User: Which surface of the target does this nanobody cover? The target is the quinol monooxygenase YgiN from Hyphomicrobiales.

Target sequence: MIIVTGHLRVAPDAIEALRPAAKRTLEATRQEKGCILYAFAEDLIDPGLIRIVERWEDWPSLEAHGKAPHMDAWRADLKNVEIIDREVIAHGAGEERIL

Starting nanobody: EVQLVESGGGLVQAGGSLRLFCAASGFTFSDYWMAWLRQAPGKRREWVADIDSEGITYYADSVKDRFTISRDNAKNTVSLQMNSLKPEDTAIYFCARFNPFAYNLPVGSVDAYDYWGQGTQVTVSS

In silico complex, binder last:
Amino acid sequence: MIIVTGHLRVAPDAIEALRPAAKRTLEATRQEKGCILYAFAEDLIDPGLIRIVERWEDWPSLEAHGKAPHMDAWRADLKNVEIIDREVIAHGAGEERIL
Amino acid sequence: EVQLVESGGGLVQAGGSLRLFCAASGFTFSDYWMAWLRQAPGKRREWVADIDSEGITYYADSVKDRFTISRDNAKNTVSLQMNSLKPEDTAIYFCARFNPFAYNLPVGSVDAYDYWGQGTQVTVSS
Repeated sequence: MIIVTGHLRVAPDAIEALRPAAKRTLEATRQEKGCILYAFAEDLIDPGLIRIVERWEDWPSLEAHGKAPHMDAWRADLKNVEIIDREVIAHGAGEERIL
Repeated sequence: EVQLVESGGGLVQAGGSLRLFCAASGFTFSDYWMAWLRQAPGKRREWVADIDSEGITYYADSVKDRFTISRDNAKNTVSLQMNSLKPEDTAIYFCARFNPFAYNLPVGSVDAYDYWGQGTQVTVSS
């Protein structure tokens, strides 16, 4: 299992403009083979900070996601928004424990 | 081994045209997004154009309507048709492969590419 975490920081007033594109991307990605979890979430106390959480079955599934046409459309939508800061990291999952 | 080899560069007068070619090998070419980037003397590498696996294209504002990126999946080639060339288009032009793990970077981000050719020189004289 692959875990992806990260963030995108945009101007707080840019989130509403990005929301329709984010919705299309989320809906298409959640239908992909090997997608377990795919979410963008607004930070509760930091306006303009978008948290990213993903789970993928394996590295090939994540690679196929990066080749999907809806992800190219998402990258085009991101060009229309100033990304102030970003960090996204993927890890192979270690031991899982139910908390 | 992934290889990208550019050709078709040269000296051309302002207002002229050139067509660049990139021959790709060592990977399943039809699955990958491809790009052209350029680097003028003393400047940072800048994005020129992208083409995705379905043939959808994106262009930098500075080349929009003058340049056309295309691909031939049967020949494993990416082309850049450059029309109405200006002295400002003088640069080394690089063919690049999109890194599928860079899907959260905006179109035009130079950090989104994992393999590059050695480049081909384009010189536009006034």

Reply: It covers a largely helical stretch from target W59 to K79, plus neighbouring strand residues such as E54 and R86. Numbering is sequential along each chain, with no antibody scheme. All structures and effects here are a model's predictions, plausible but not measured. Each mutant is compared with the parent, the best design so far, which only a better mutant replaces.

User: Binder P100, in CDR3, rests against target E63, G66 and K67. Is binding impaired by P100L?

Reply: Yes, it's predicted to be severely impaired, and the model finds no reliable placement for the mutant. Proline probably shapes the loop and fits against the helix where leucine is too bulky.

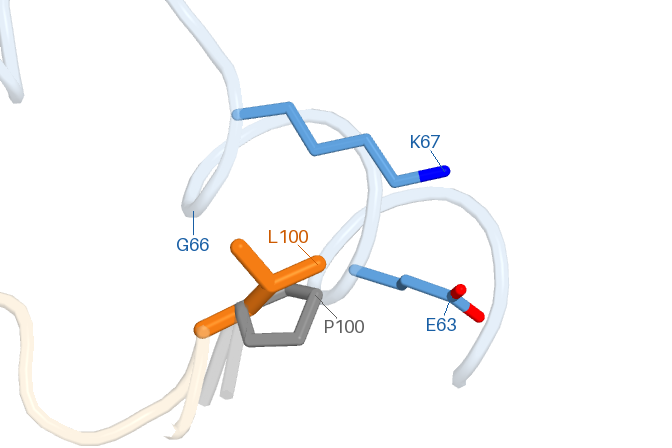
P100L, with the old side chain in gray, the new one in orange, and target E63, G66 and K67 in blue. The close-ups each come from a single predicted structure, whose polar contacts are dashed; the discussion ignores those that don't recur across predictions.

User: Binder F98, also in CDR3, leans on target R75. Could F98T weaken the interaction?

Reply: Unlikely; it's expected to stay similar. Threonine only grazes R75, which suggests the ring's contact adds little here. The parent keeps F98.

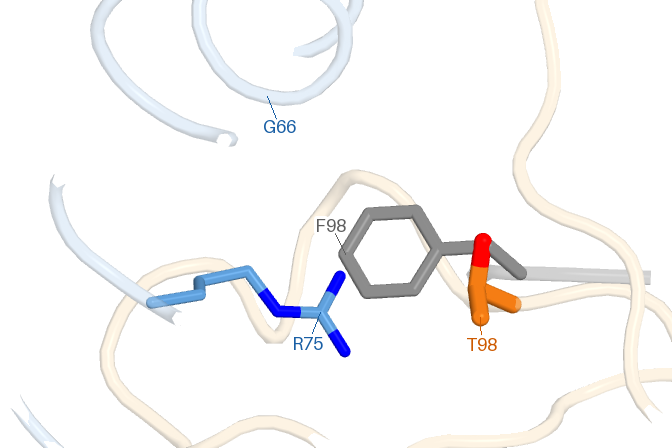
F98T beside target G66 and R75.

User: Binder D31 in CDR1 just brushes target K67, as binder Y59 in CDR2 does target K79. Predict the consequence of D31W+Y59D for target engagement.

Reply: Much weaker engagement is predicted, with no dependable bound structure. Such faint contacts don't explain the drop, and neither swap can be blamed separately.

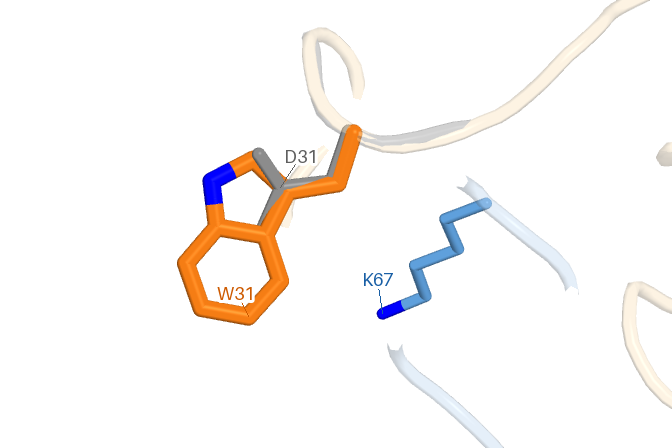
D31W near target K67, with the mutant laid onto the parent's pose.

User: Binder V107 in CDR3 touches target R75, A76 and K79, and its backbone hydrogen-bonds to that of R75. Suppose someone swaps in V107Q. Would that be an upgrade for binding?

Reply: No, more of a wash in the prediction, so valine stays. Glutamine keeps the same neighbours and the bond, so the backbone may matter more here than a greasy side chain.

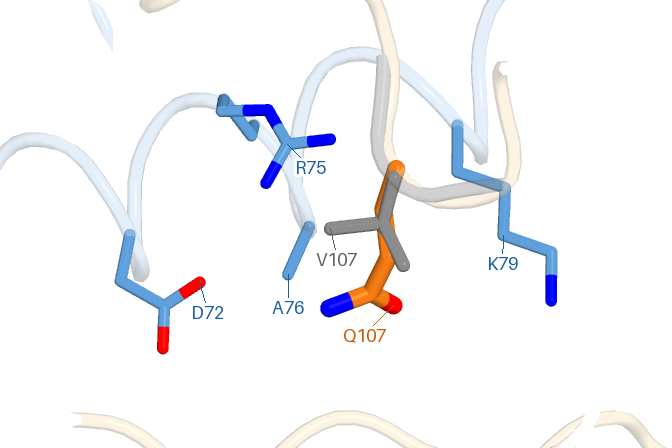
V107Q among target D72, R75, A76 and K79.

User: Binder Y32 in CDR1 hydrogen-bonds to target E63 and lies against target K67. Is binding impaired by Y32F?

Reply: No, predicted binding is preserved. The ring still meets K67, and the bond lost with the hydroxyl seems dispensable. The parent is unchanged.

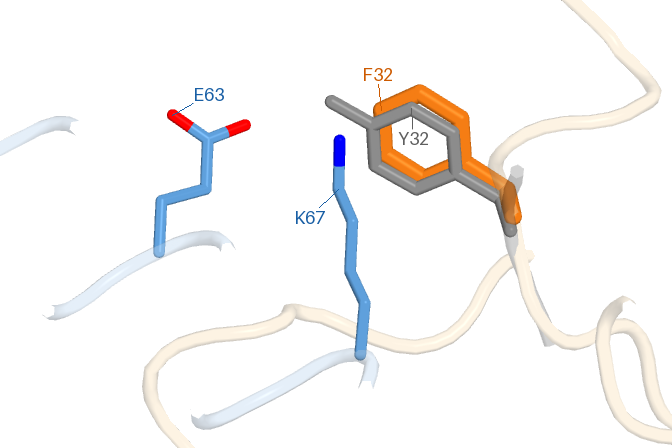
Y32F with target E63 and K67.

User: Binder W33 in CDR1 contacts target K67, D72 and R75, and binder F98 also meets R75. Could W33L+F98D weaken the interaction?

Reply: Unlikely; it's expected to strengthen it, and this mutant becomes the parent. L33 touches only D72, while D98 forms a salt bridge with R75 despite sitting near the negative D72. Binder W47 also gains contact with target K79. The salt bridge or relief of crowding could be responsible, but the two swaps aren't separated.

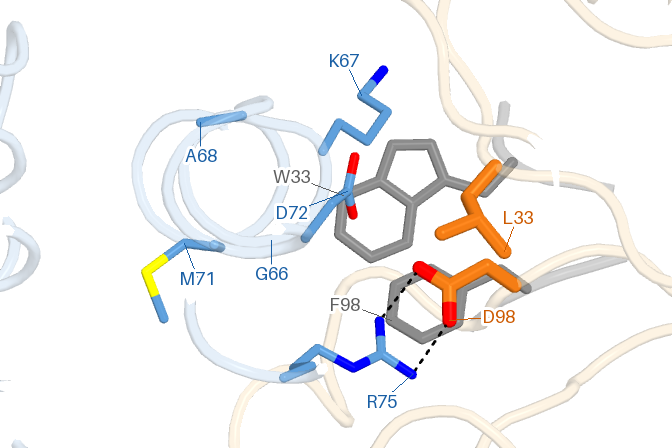
W33L+F98D amid target G66, K67, A68, M71, D72 and R75.

User: The binder's own E54, in CDR2, sits against target P69. Predict the consequence of E54D.

Reply: Weaker engagement is expected. Aspartate hardly reaches P69, and binder N104 loses its contact with target V88. The charge is the same, so glutamate's extra length is probably what counts.

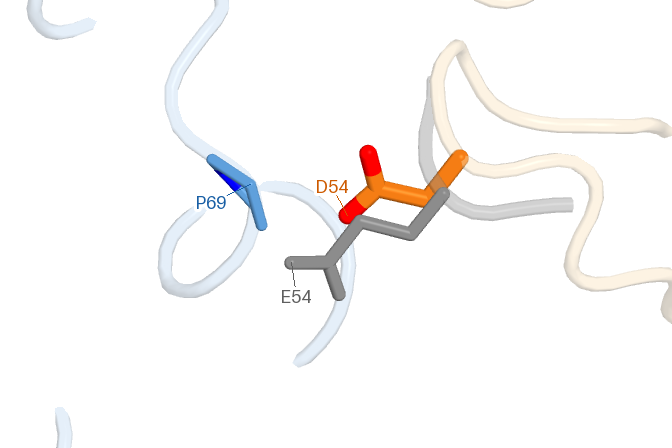
Binder E54D next to target P69.

User: Binder Y103 in CDR3 hydrogen-bonds to target E54 and nestles among that residue, L62, H65, G66 and M71. Would swapping in Y103W be an upgrade?

Reply: No, a large predicted downgrade, and the mutant can't be placed with confidence. The pocket probably suits tyrosine closely: tryptophan is wider and has no hydroxyl to offer the target's carboxylate.

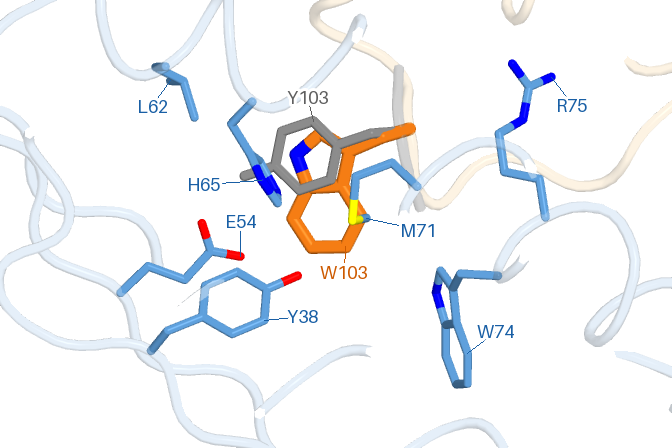
Y103W surrounded by target Y38, E54, L62, H65, M71, W74 and R75.

User: In this parent, binder Y32 lies against target K67, while binder V107 touches target R75, A76 and K79 and makes its backbone bond. Is binding impaired by Y32Q+V107W?

Reply: Yes, modelled binding is badly impaired. Q32 scarcely meets K67. W107 keeps valine's neighbours and adds target D72, bonding to its backbone, but loses the bond to R75. Binder L33 and N104 also lose their contacts. The big ring may displace the loop, though Y32Q could share the blame.

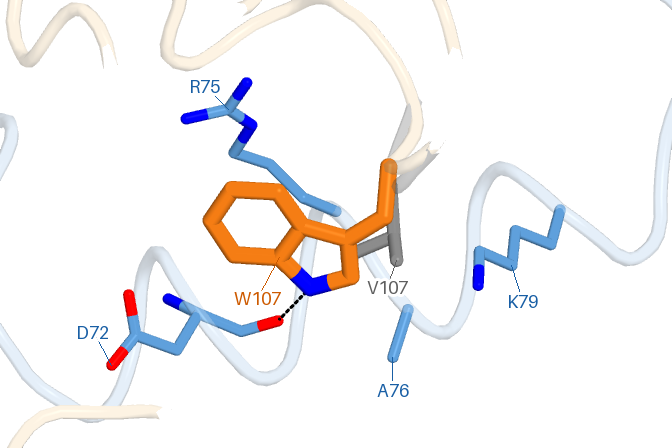
V107W against target D72, R75, A76 and K79.

User: Binder L105 in CDR3 lies along target R86 and makes a backbone hydrogen bond to target R75. Could L105V weaken the interaction?

Reply: Yes, it's predicted to weaken it. Valine retains both contacts, so they don't explain the loss. Perhaps branching next to the backbone suits this loop poorly.

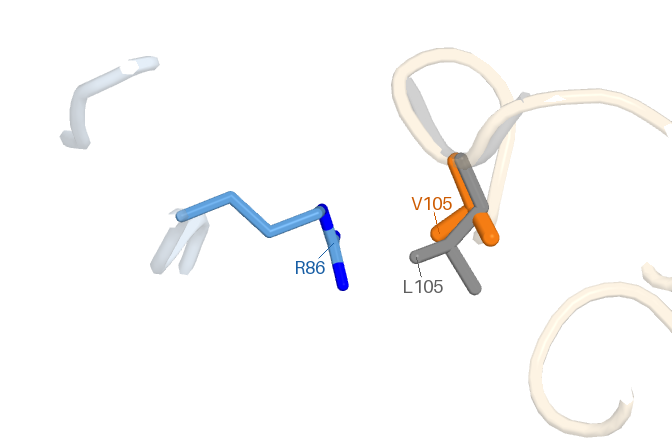
L105V beside target R86.

User: With binder Y32 on target K67, and binder L105 engaging target R75 and R86, predict the consequence of Y32W+L105H.

Reply: Far weaker engagement is predicted, and no trustworthy complex emerges. Tryptophan may crowd the helix, or histidine may be a poor neighbour for arginine, but the pair leaves that open.

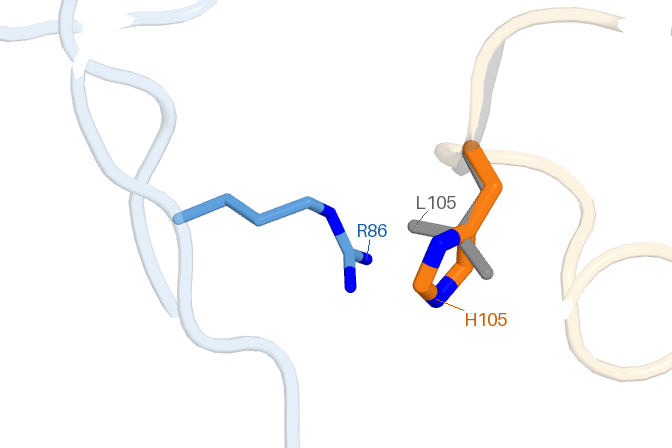
L105H near target R86.

User: Binder N104 in CDR3 touches target V88, and binder V107 has its backbone bond to target R75, beside A76 and K79. Suppose someone swaps in N104D+V107F. Is that an upgrade?

Reply: No, a computed downgrade. D104 keeps V88 and adds a salt bridge to target R86. F107 spreads onto target D72 and makes a backbone hydrogen bond to K79, but the one to R75 disappears. That loss may outweigh the bridge, although neither swap is seen alone.

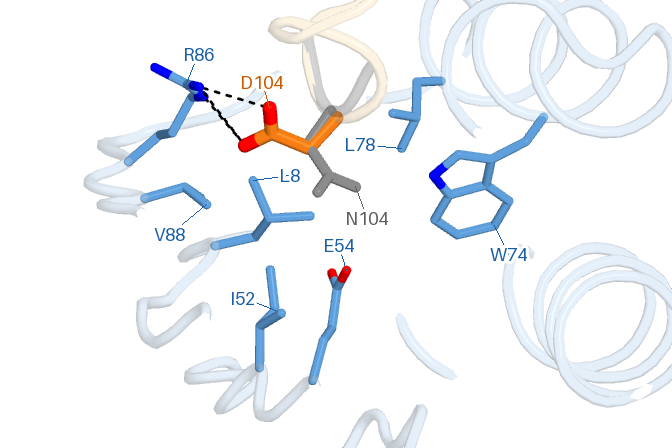
N104D among target L8, I52, E54, W74, L78, R86 and V88.

User: Binder E54 meets target P69, and binder P106 in CDR3 rests on target L78 and I83. Is binding impaired by E54S+P106G?

Reply: Yes, heavily in the prediction, with no reliable bound arrangement. Serine may be too short for P69, as aspartate seems to be, while glycine removes a nonpolar ring and loosens the loop. Either or both could matter.

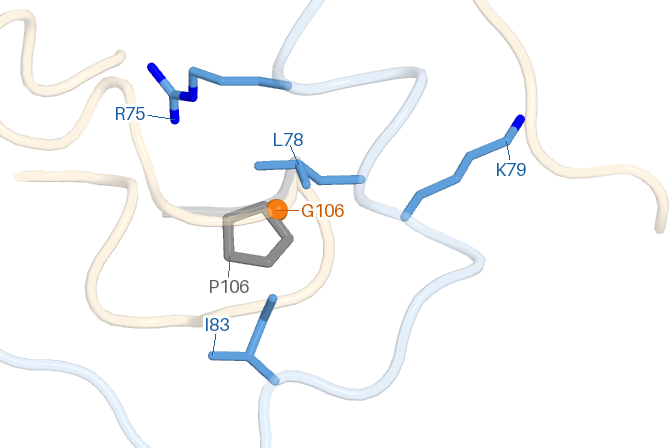
P106G with target R75, L78, K79 and I83.

User: Binder D98 pairs with target R75 close to target D72, and binder L105 lies along target R86. Could D98F+L105D weaken the interaction?

Reply: Unlikely; the modelled interaction strengthens, and this becomes the parent. The restored F98 leans on R75, giving up the salt bridge but removing a negative charge near D72. D105 keeps its backbone bond to R75 and gains a salt bridge with R86. Binder Y32 also gains a hydrogen bond to target K67, while binder W47 leaves target K79. An acid may be better placed at 105 than at 98, but the credit belongs to the pair.

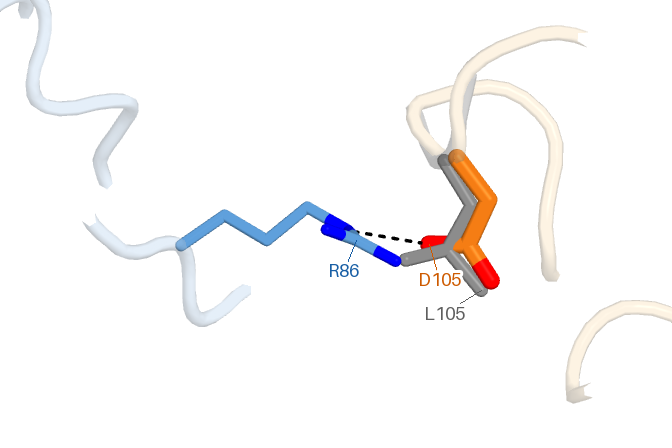
L105D alongside target R86.

User: Binder V107 still touches target R75, A76 and K79, bonded backbone to backbone with R75. Predict the consequence of V107Y.

Reply: Weaker engagement is expected. Tyrosine keeps those neighbours, but both it and binder D105 lose their backbone bonds to R75. Hydrogen bonds from binder Y32 to target K67 and binder N104 to target W74 also go. New links from binder Y59 and D61 to target K79, and binder P106 to target R86, apparently don't compensate. Every aromatic tried at 107 comes with loss of its R75 bond, suggesting that rings shift the loop.

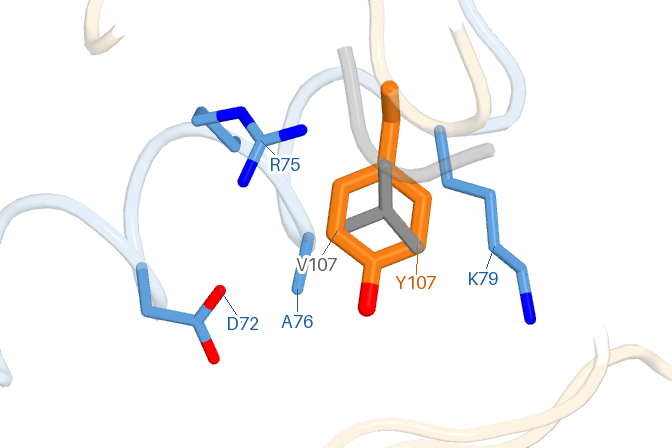
V107Y facing target D72, R75, A76 and K79.

User: Binder D52 in CDR2 touches target D72, another acid. Suppose someone swaps in D52T. Would that be an upgrade for binding?

Reply: Yes, a large predicted upgrade, and it is carried forward. Threonine still touches D72 but is neutral, so it probably removes repulsion while keeping the fit.

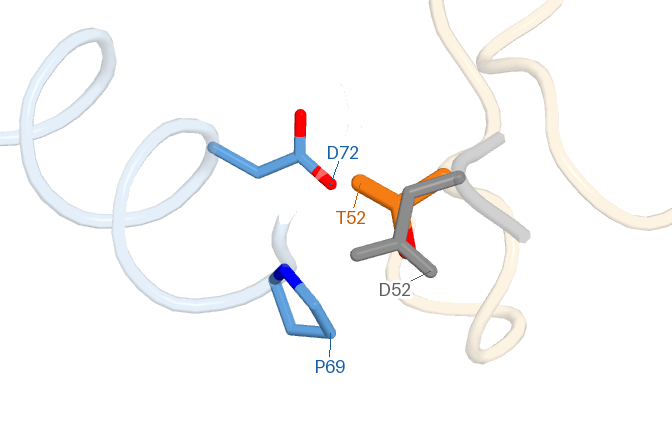
D52T near target P69 and D72.

User: Which design ranks best overall?

Reply: The starting nanobody with W33L+D52T+L105D, which has a confidently modelled interface and is predicted to bind far better than the start.

Its sequence: EVQLVESGGGLVQAGGSLRLFCAASGFTFSDYLMAWLRQAPGKRREWVADITSEGITYYADSVKDRFTISRDNAKNTVSLQMNSLKPEDTAIYFCARFNPFAYNDPVGSVDAYDYWGQGTQVTVSS

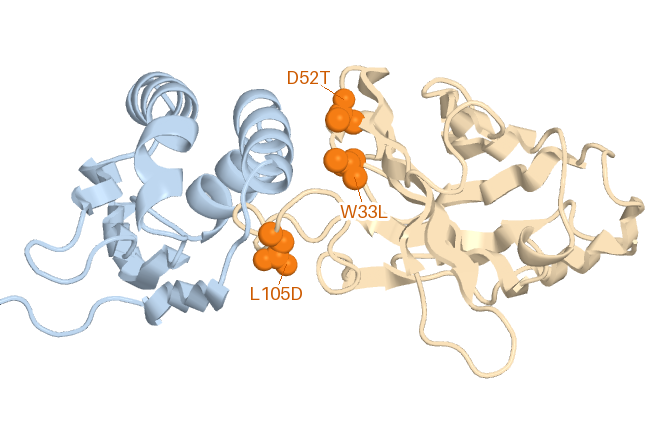
The whole final complex, with the target pale blue, the binder pale orange and side chains that differ from the start as orange spheres.

User: What does this target want from a binder?

Reply: The predictions favor an interface carried by CDR3. That means proline at binder 100, against the helix, and tyrosine at 103, reaching target E54. Binder F101 covers target W59, L62 and E63, though it is never varied. Binder N104 bonds to target W74 and binder P106 rests on target L78, but both are changed only in pairs. At binder 107, valine or glutamine preserves the backbone bond to target R75.

They also favor matching the local charge: neutral threonine at binder 52 beside target D72 and, on paired evidence, aspartate at binder 105 beside target R86. Binder 54 does best with glutamate's reach, and leucine at 33 has only paired support. Binder 32 tolerates phenylalanine, and 98 tolerates threonine.

The predictions argue against an acid at binder 52, a shorter side chain at 54, leucine at 100, tryptophan at 103, valine at 105 and aromatic rings at 107. Extra contacts seem a poor trade when they cost CDR3 its backbone bonds to the target.